Engineer: The target is a bacterial DUF4332 domain-containing protein: MKISHTDPQTSVQVRDWPIAHLPGLSKENQSQLEECSITTTGQLIRMTKTQAAKVLLANQLQINIQYINKWVAMANLARIPSVGCQYCGLLLHAGVASPAQLAQMPVERLHQQILRLHVATMQRNDLTPSVDRVQKWVQQARSVSSH

The starting design is a 94-residue minibinder: GMTKGQEIAEQLRKRLEAGQFDAAFFLFISMFHEFLEEIEPTEEEKAELERLFEAFLEKHEEFVKTLKKEALEAVTAVIEKAFELLWKIYEEQQ

Computed backbone of the complex, before any changes:
């Protein structure tokens, strides 16, 4: 007997980005990752599934493992299509380090955390991610995290 | 008076001077993309916006690596130009 695990609410297709789109990655780090056959965010995630793998990569690149942790956190967040490489860093800075954490965030609380970080230079809400955009992040994170 | 681009650039510059390198970096990226969602740039404008975005990435990295005043001025100037262009396109389309 075959058991099907179909969730009709999960239409989200996780994103896989060129590693060069990951924010804060220097050209030197990009080249080093490419030499390790890591050219996409998905490959980075797969190559860093364990702490030991992260340590090995950090040693290969001769960098502090905290950079690897940051890149992996952003890569995981970027899987969420409405987040992408455009917002993964902002979320990390706001204290959200994973899709699972994002999925549990109350939309209004997260929006307030982002407002607290944001620059009030334009007197416009169009430069601060809207509540609707934050709601979409949380909704898509729930879909990504349920798989 | 300061232009809109100068206002954004000055506030992000203050974060850079305070050592908040990641905050300035991620705010630039998110604000740039929020603004881009509001406009329909021409192919020429899109190319210039892409050039300015890439220049920001380069100049921010140079400033973080060197902490030199010249590098801070360079990244601040790129931020200013990017938001001046975004604002100009937005106003032309209103």
């Amino acid at each position: 007997m075959k058991i099907s695990h179909t969730d009709p609410q999960t239409s989200v297709q996780v994103r896989d980005w060129p590693i060069a789109h990951l924010p804060g990655l220097s050209k030197e780090n990009q080249s080093q990752l490419e030499e390790c056959s890591i050219t996409t965010t998905g490959q980075l995630i797969r190559m860093t599934k364990t702490q030991a793998a992260k340590v090995l990569l950090a040693n290969q690149l001769q960098i502090n493992i905290q950079y690897i942790n940051k890149w992996v956190a952003m890569a995981n967040l970027a899987r969420i299509p409405s987040v992408g490489c455009q917002y993964c860093g902002l979320l990390l800075h706001a204290g959200v380090a994973s899709p699972a954490q994002l999925a549990q965030m109350p939309v209004e609380r997260l929006h307030q955390q982002i407002l607290r970080l944001h620059v009030a230079t334009m007197q416009r809400n169009d430069l601060t991610p809207s509540v609707d955009r934050v709601q979409k992040w949380v909704q898509q994170a729930r879909s990504v995290s349920s798989h | 008076g300061m232009t809109k681009g100068q206002e954004i650039a000055e506030q992000l510059r203050k974060r850079l001077e305070a050592g908040q390198f990641d905050a300035a970096f991620f705010l630039f990226i998110s604000m740039f993309h929020e603004f881009l969602e509001e406009i329909e740039p021409t192919e020429e404008e899109k190319a210039e916006l892409e050039r300015l975005f890439e220049a920001f990435l380069e100049k921010h990295e140079e400033f973080v690596k060197t902490l030199k005043k010249e590098a801070l001025e360079a990244v601040t100037a790129v931020i200013e130009k990017a938001f001046e262009l975004l604002w100009k396109i937005y106003e032309e389309q209103q």

How does it sit on the target?

Analyst: All structures and outcomes here come from computation, not from measurement. The binder leans mainly on its second helix. Its Phe25, Phe26 and Ile29 gather around target Pro23, while its Met31 and Phe35 meet target Leu127. Binder Asp22 and Glu34 form salt bridges with target Lys70 and Arg133, respectively.

Engineer: How does His33 to Phe in the binder change binding?

Analyst: It boosts predicted binding, making this variant the current lead. Either ring rests against target Gln86 from helix 2, and binder Leu27 now also reaches target Leu117. The less polar ring may settle better here, though its own contact is unchanged.

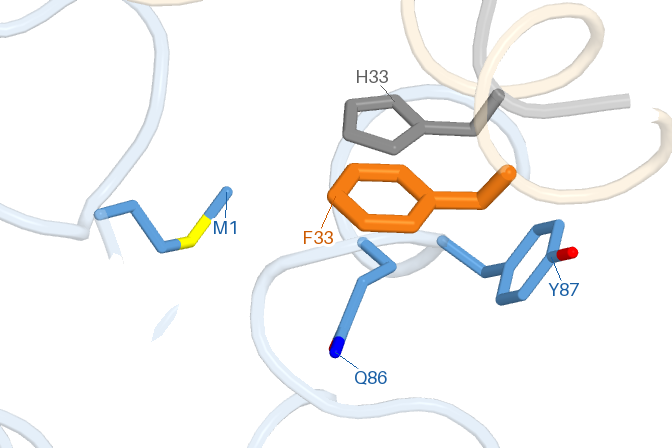
His33 to Phe is shown with the old side chain in gray, the new one in orange, and target Met1, Gln86 and Tyr87 in blue. Here and below, any dashes link polar atoms that lie close in one sampled model; the discussion ignores those that don't recur across predictions.

Engineer: Is the Leu36 to Tyr variant worth pursuing?

Analyst: No, it is predicted to bind far worse, so Leu36 stays. This helix 2 leucine has no stable target partner, and tyrosine only grazes target Ile3. Binder Glu37 gains a salt bridge to target Arg133, while binder Glu61 leaves target Ser26. The larger ring may fit poorly, but these contacts hardly explain such a drop.

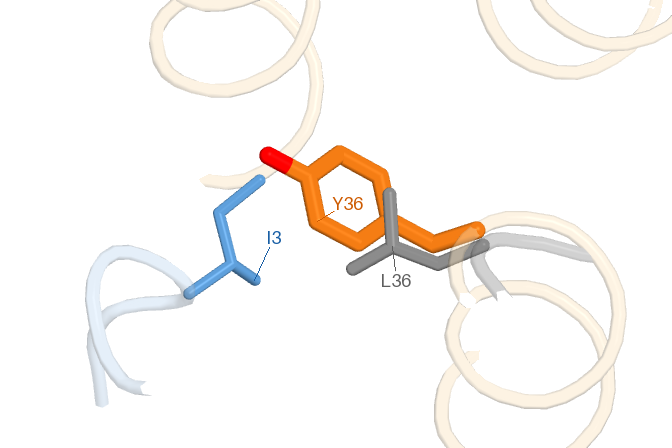
Leu36 to Tyr is shown beside target Ile3.

Engineer: If we change Met31 to Trp, do we lose affinity?

Analyst: Yes, predicted affinity falls sharply, and we keep Met31. In the current lead it nestles among target His118, Met122 and Leu127. The tryptophan variant cannot be placed reliably, which suggests that a bulky, rigid ring overfills the space a flexible methionine occupies.

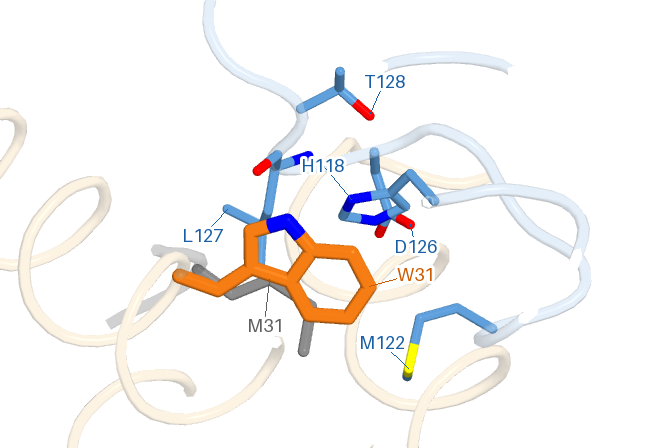
Met31 to Trp is overlaid on the earlier design's pose, with target His118, Met122, Asp126, Leu127 and Thr128.

Engineer: Say I introduce Phe33 to Gln. What happens to binding?

Analyst: Modelled binding decreases greatly, so Phe33 remains. Phenylalanine lies against target Gln86, whereas glutamine gives no dependable binding arrangement. A flexible amide probably cannot replace the ring's broad, flat surface.

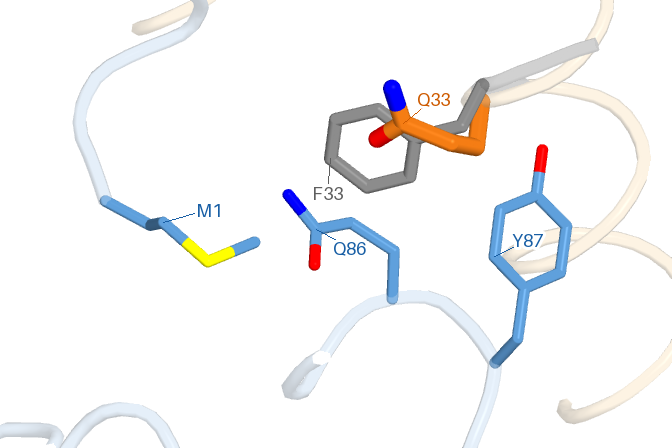
Phe33 to Gln is overlaid on the earlier design's pose, with target Met1, Gln86 and Tyr87.

Engineer: Suppose someone switches Glu37 to Ser. Is that an upgrade?

Analyst: No, a predicted downgrade, and Glu37 stays. Late in helix 2, glutamate just brushes target Arg133, while serine hydrogen-bonds to it but gives up the complementary charge. Binder Lys4 also gains a salt bridge to target Asp126 while approaching the like-charged target Arg124. These mixed changes leave the cause unclear.

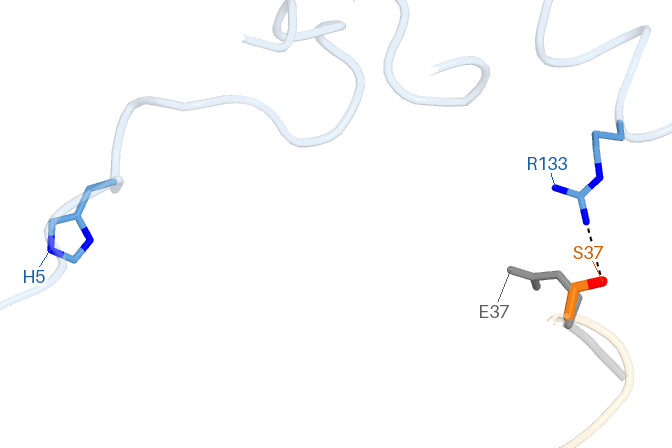
Glu37 to Ser is shown with target His5 and Arg133.

Engineer: Would ordering Phe25 to Glu give me a better binder than I have now?

Analyst: Yes, a better one by prediction, and it becomes the current lead. Early in helix 2, phenylalanine covers target Pro23 and Gly24. Glutamate keeps the proline contact and hydrogen-bonds to the glycine's backbone. A polar partner seems to suit that loop, even though binder Arg15 loses its bond to the backbone of target Thr121.

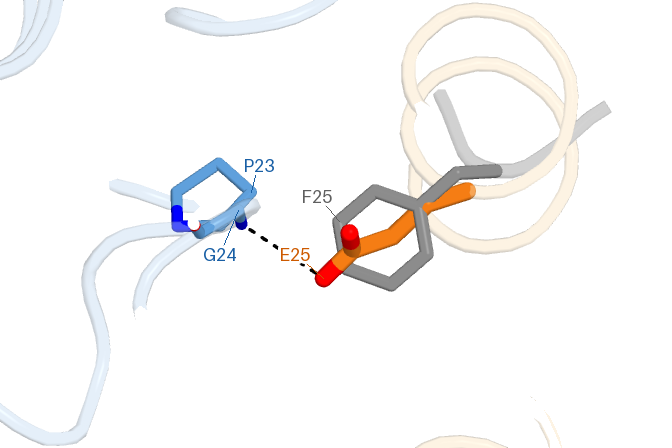
Phe25 to Glu is shown with target Pro23 and Gly24.

Engineer: Briefly, how does Phe33 to His change binding?

Analyst: It improves computed binding, so histidine returns to the current lead. Phenylalanine here touches target Ile3 and Gln86, and histidine only Gln86, which does not explain the gain. This reverses the first round, now with binder Glu25 present, so the preferred ring may depend on the surrounding sequence.

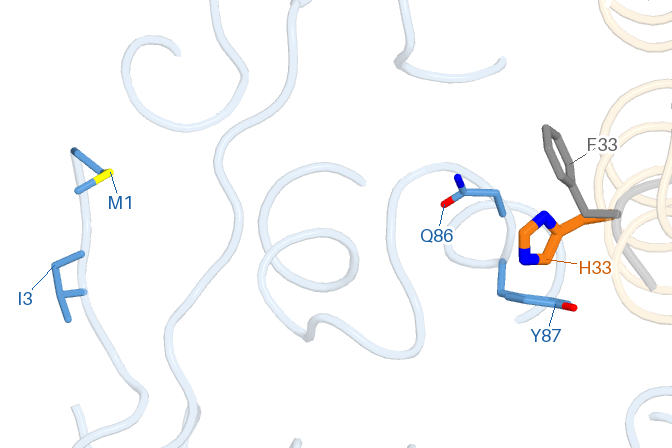
Phe33 to His is shown with target Met1, Ile3, Gln86 and Tyr87.

Engineer: Is Phe83 to Ser worth pursuing for binding?

Analyst: No, it is expected to bind much worse, and Phe83 is retained. The ring reaches from helix 4 to target Leu127, while serine has no lasting target contact. Binder Ile8, Met31 and Glu34 also lose target Met122, His118 and Leu127, respectively, although binder Leu27 gains target Leu90 and Met122. The phenylalanine may both cover Leu127 and brace the binder's helices.

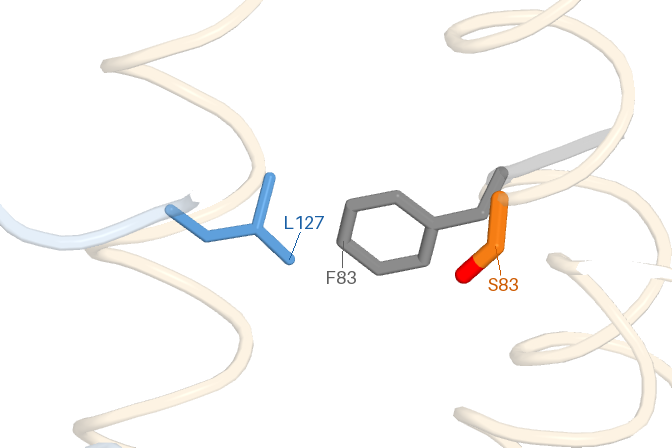
Phe83 to Ser is shown beside target Leu127.

Engineer: If we change Glu38 to Arg, do we lose affinity?

Analyst: No, we gain predicted affinity, and the substitution carries forward. Glutamate, toward the end of helix 2, has no regular partner on the target, but arginine hydrogen-bonds to the backbone of target Asp126. Its reach and positive charge plausibly suit that acidic spot. Among other shifts, binder Phe32 meets target Ile3, while binder Glu34 loses packing against target Tyr87 and Leu127.

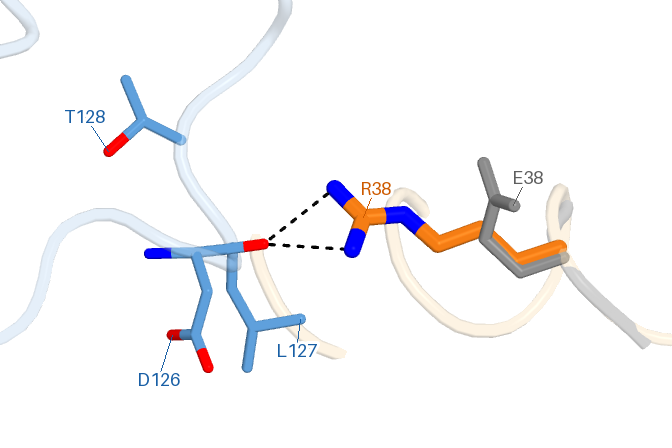
Glu38 to Arg is shown with target Asp126, Leu127 and Thr128.

Engineer: What happens to binding if I introduce Arg38 to Val?

Analyst: Predicted binding decreases, so we keep Arg38. Valine loses the bond to target Asp126 and finds no partner of its own. Binder Ile8 and Gln11 also part from target Arg124 and Gln123. Since valine is neutral, arginine apparently offers more than the removal of a negative charge.

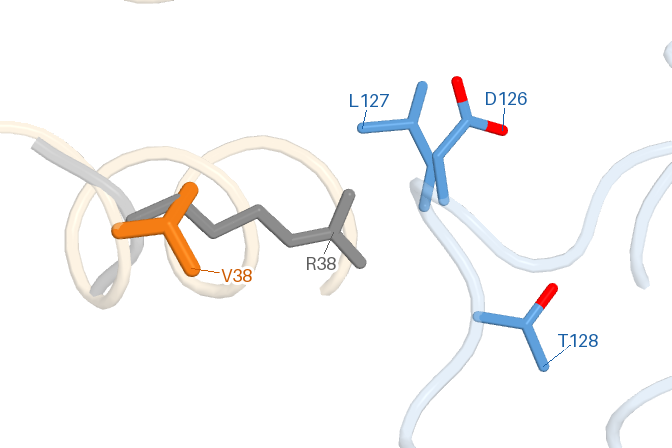
Arg38 to Val is shown with target Asp126, Leu127 and Thr128.

Engineer: Suppose we switch Met31 to Val. Would that be an upgrade?

Analyst: No, more of a wash in the predictions, and Met31 stays. Valine holds target Met122 and Leu127 but no longer reaches His118. Taken with the tryptophan result, this suggests that the site tolerates a smaller hydrophobic side chain far more readily than a larger one.

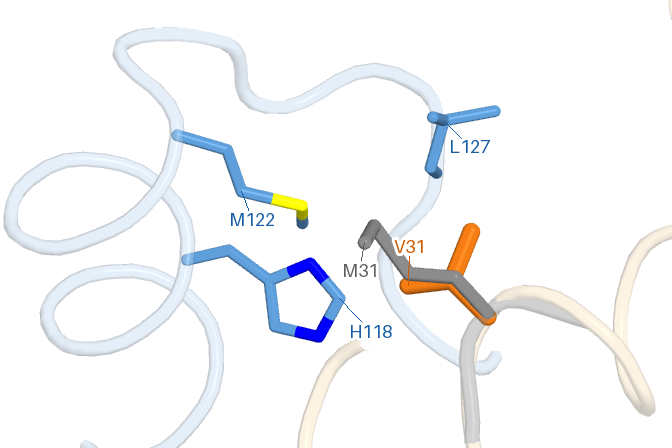
Met31 to Val is shown with target His118, Met122 and Leu127.

Engineer: Would ordering His33 to Trp give me a better binder?

Analyst: No, an equivalent one as modelled, so His33 remains. Tryptophan keeps the contact with target Gln86 and adds target Ile3, while binder Glu50 meets target Lys2. There seems to be room for a larger ring, but no clear reward.

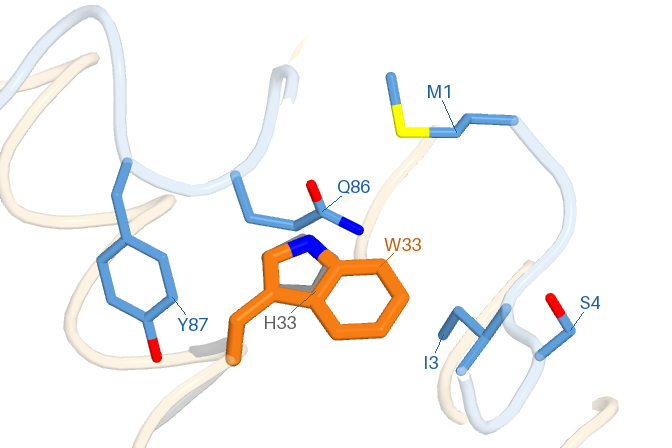
His33 to Trp is shown with target Met1, Ile3, Ser4, Gln86 and Tyr87.

Engineer: In short, what does Phe35 to Leu do to binding?

Analyst: It boosts predicted binding and joins the current lead. Both side chains sit against target Leu127. With leucine, binder Glu34 regains that same residue, binder Glu37 hydrogen-bonds to the backbone of target Thr6, and binder Trp87 meets target Asp126. The smaller side chain on helix 2 may let its neighbors settle closer.

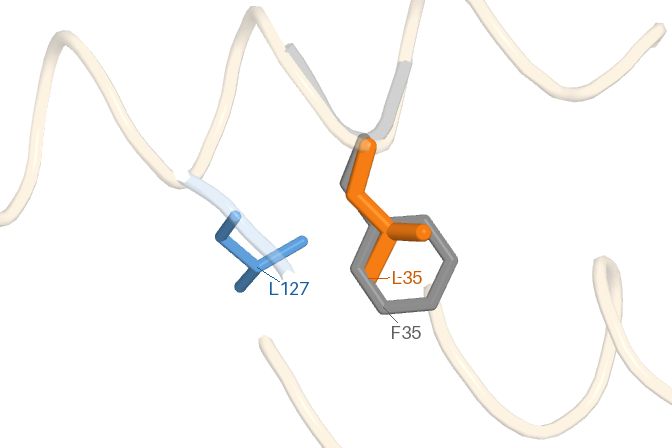
Phe35 to Leu is shown beside target Leu127.

Engineer: Is Glu37 to Ser worth pursuing in this background?

Analyst: Not for binding, which is predicted to be about unchanged, so Glu37 stays. Glutamate now touches target His5 and hydrogen-bonds to both the backbone and side chain of target Thr6. Serine trades those for a hydrogen bond to target Arg133. The exchange appears even here, although the same substitution loses ground in the earlier background.

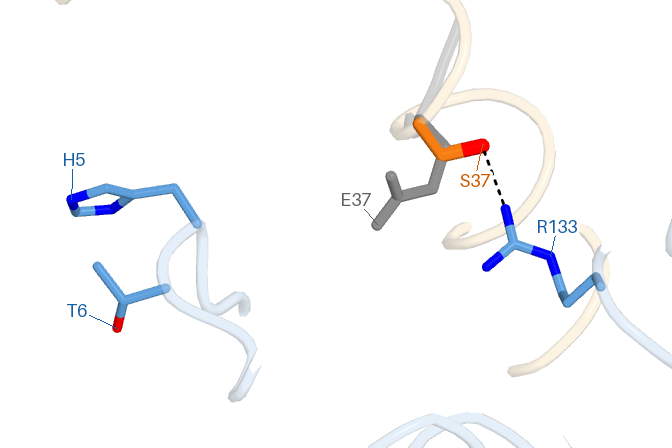
Glu37 to Ser is shown with target His5, Thr6 and Arg133.

Engineer: If we change His33 to Leu, do we lose affinity?

Analyst: Yes, expected affinity falls steeply, and we keep His33. Histidine rests on target Gln86, while the leucine variant has no trustworthy placement. With both leucine and glutamine faring badly, the likely requirement is an aromatic ring, more than hydrophobicity or polarity alone.

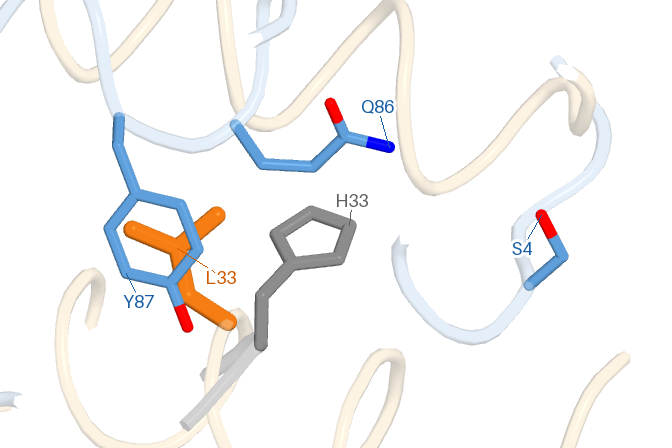
His33 to Leu is overlaid on the earlier design's pose, with target Ser4, Gln86 and Tyr87.

Engineer: Which design comes out best overall?

Analyst: The one carrying Phe25 to Glu, Phe35 to Leu and Glu38 to Arg. It is predicted to bind far better than the start, with a confidently modelled interface. Its sequence is: GMTKGQEIAEQLRKRLEAGQFDAAEFLFISMFHELLERIEPTEEEKAELERLFEAFLEKHEEFVKTLKKEALEAVTAVIEKAFELLWKIYEEQQ

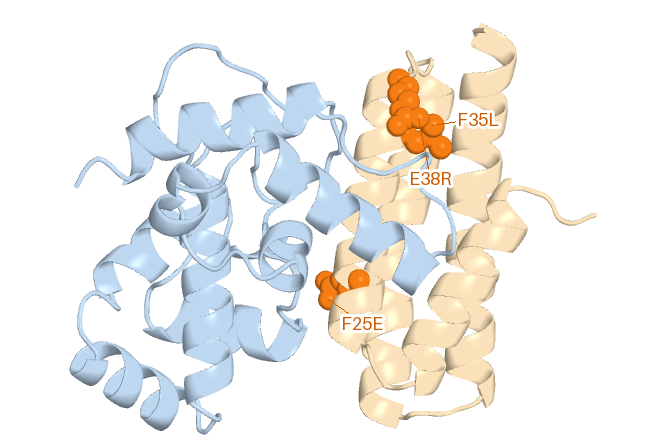
The final complex shows the target in pale blue and the binder in pale orange, with side chains that differ from the start as orange spheres.

Engineer: What does this target want from a binder?

Analyst: The predictions favor an interface carried by helix 2. Its Phe26 and Ile29 lie against target Pro23, and its Asp22 and Glu34 pair with target Lys70 and Arg133, though no round tests those positions. Around target Leu127, the favored binder side chains are hydrophobic and carefully sized: methionine or valine at 31, leucine at 35, and phenylalanine at 83 on helix 4. Binder position 33 does best with an aromatic ring against target Gln86. The target's loops appear to reward polar side chains that reach their backbone, as binder Glu25 does at Gly24 and binder Arg38 at Asp126.

On the binder, the predictions argue against tryptophan at 31, glutamine or leucine at 33, tyrosine at 36, valine or glutamate at 38, and serine at 83. At 37, serine at best matches glutamate.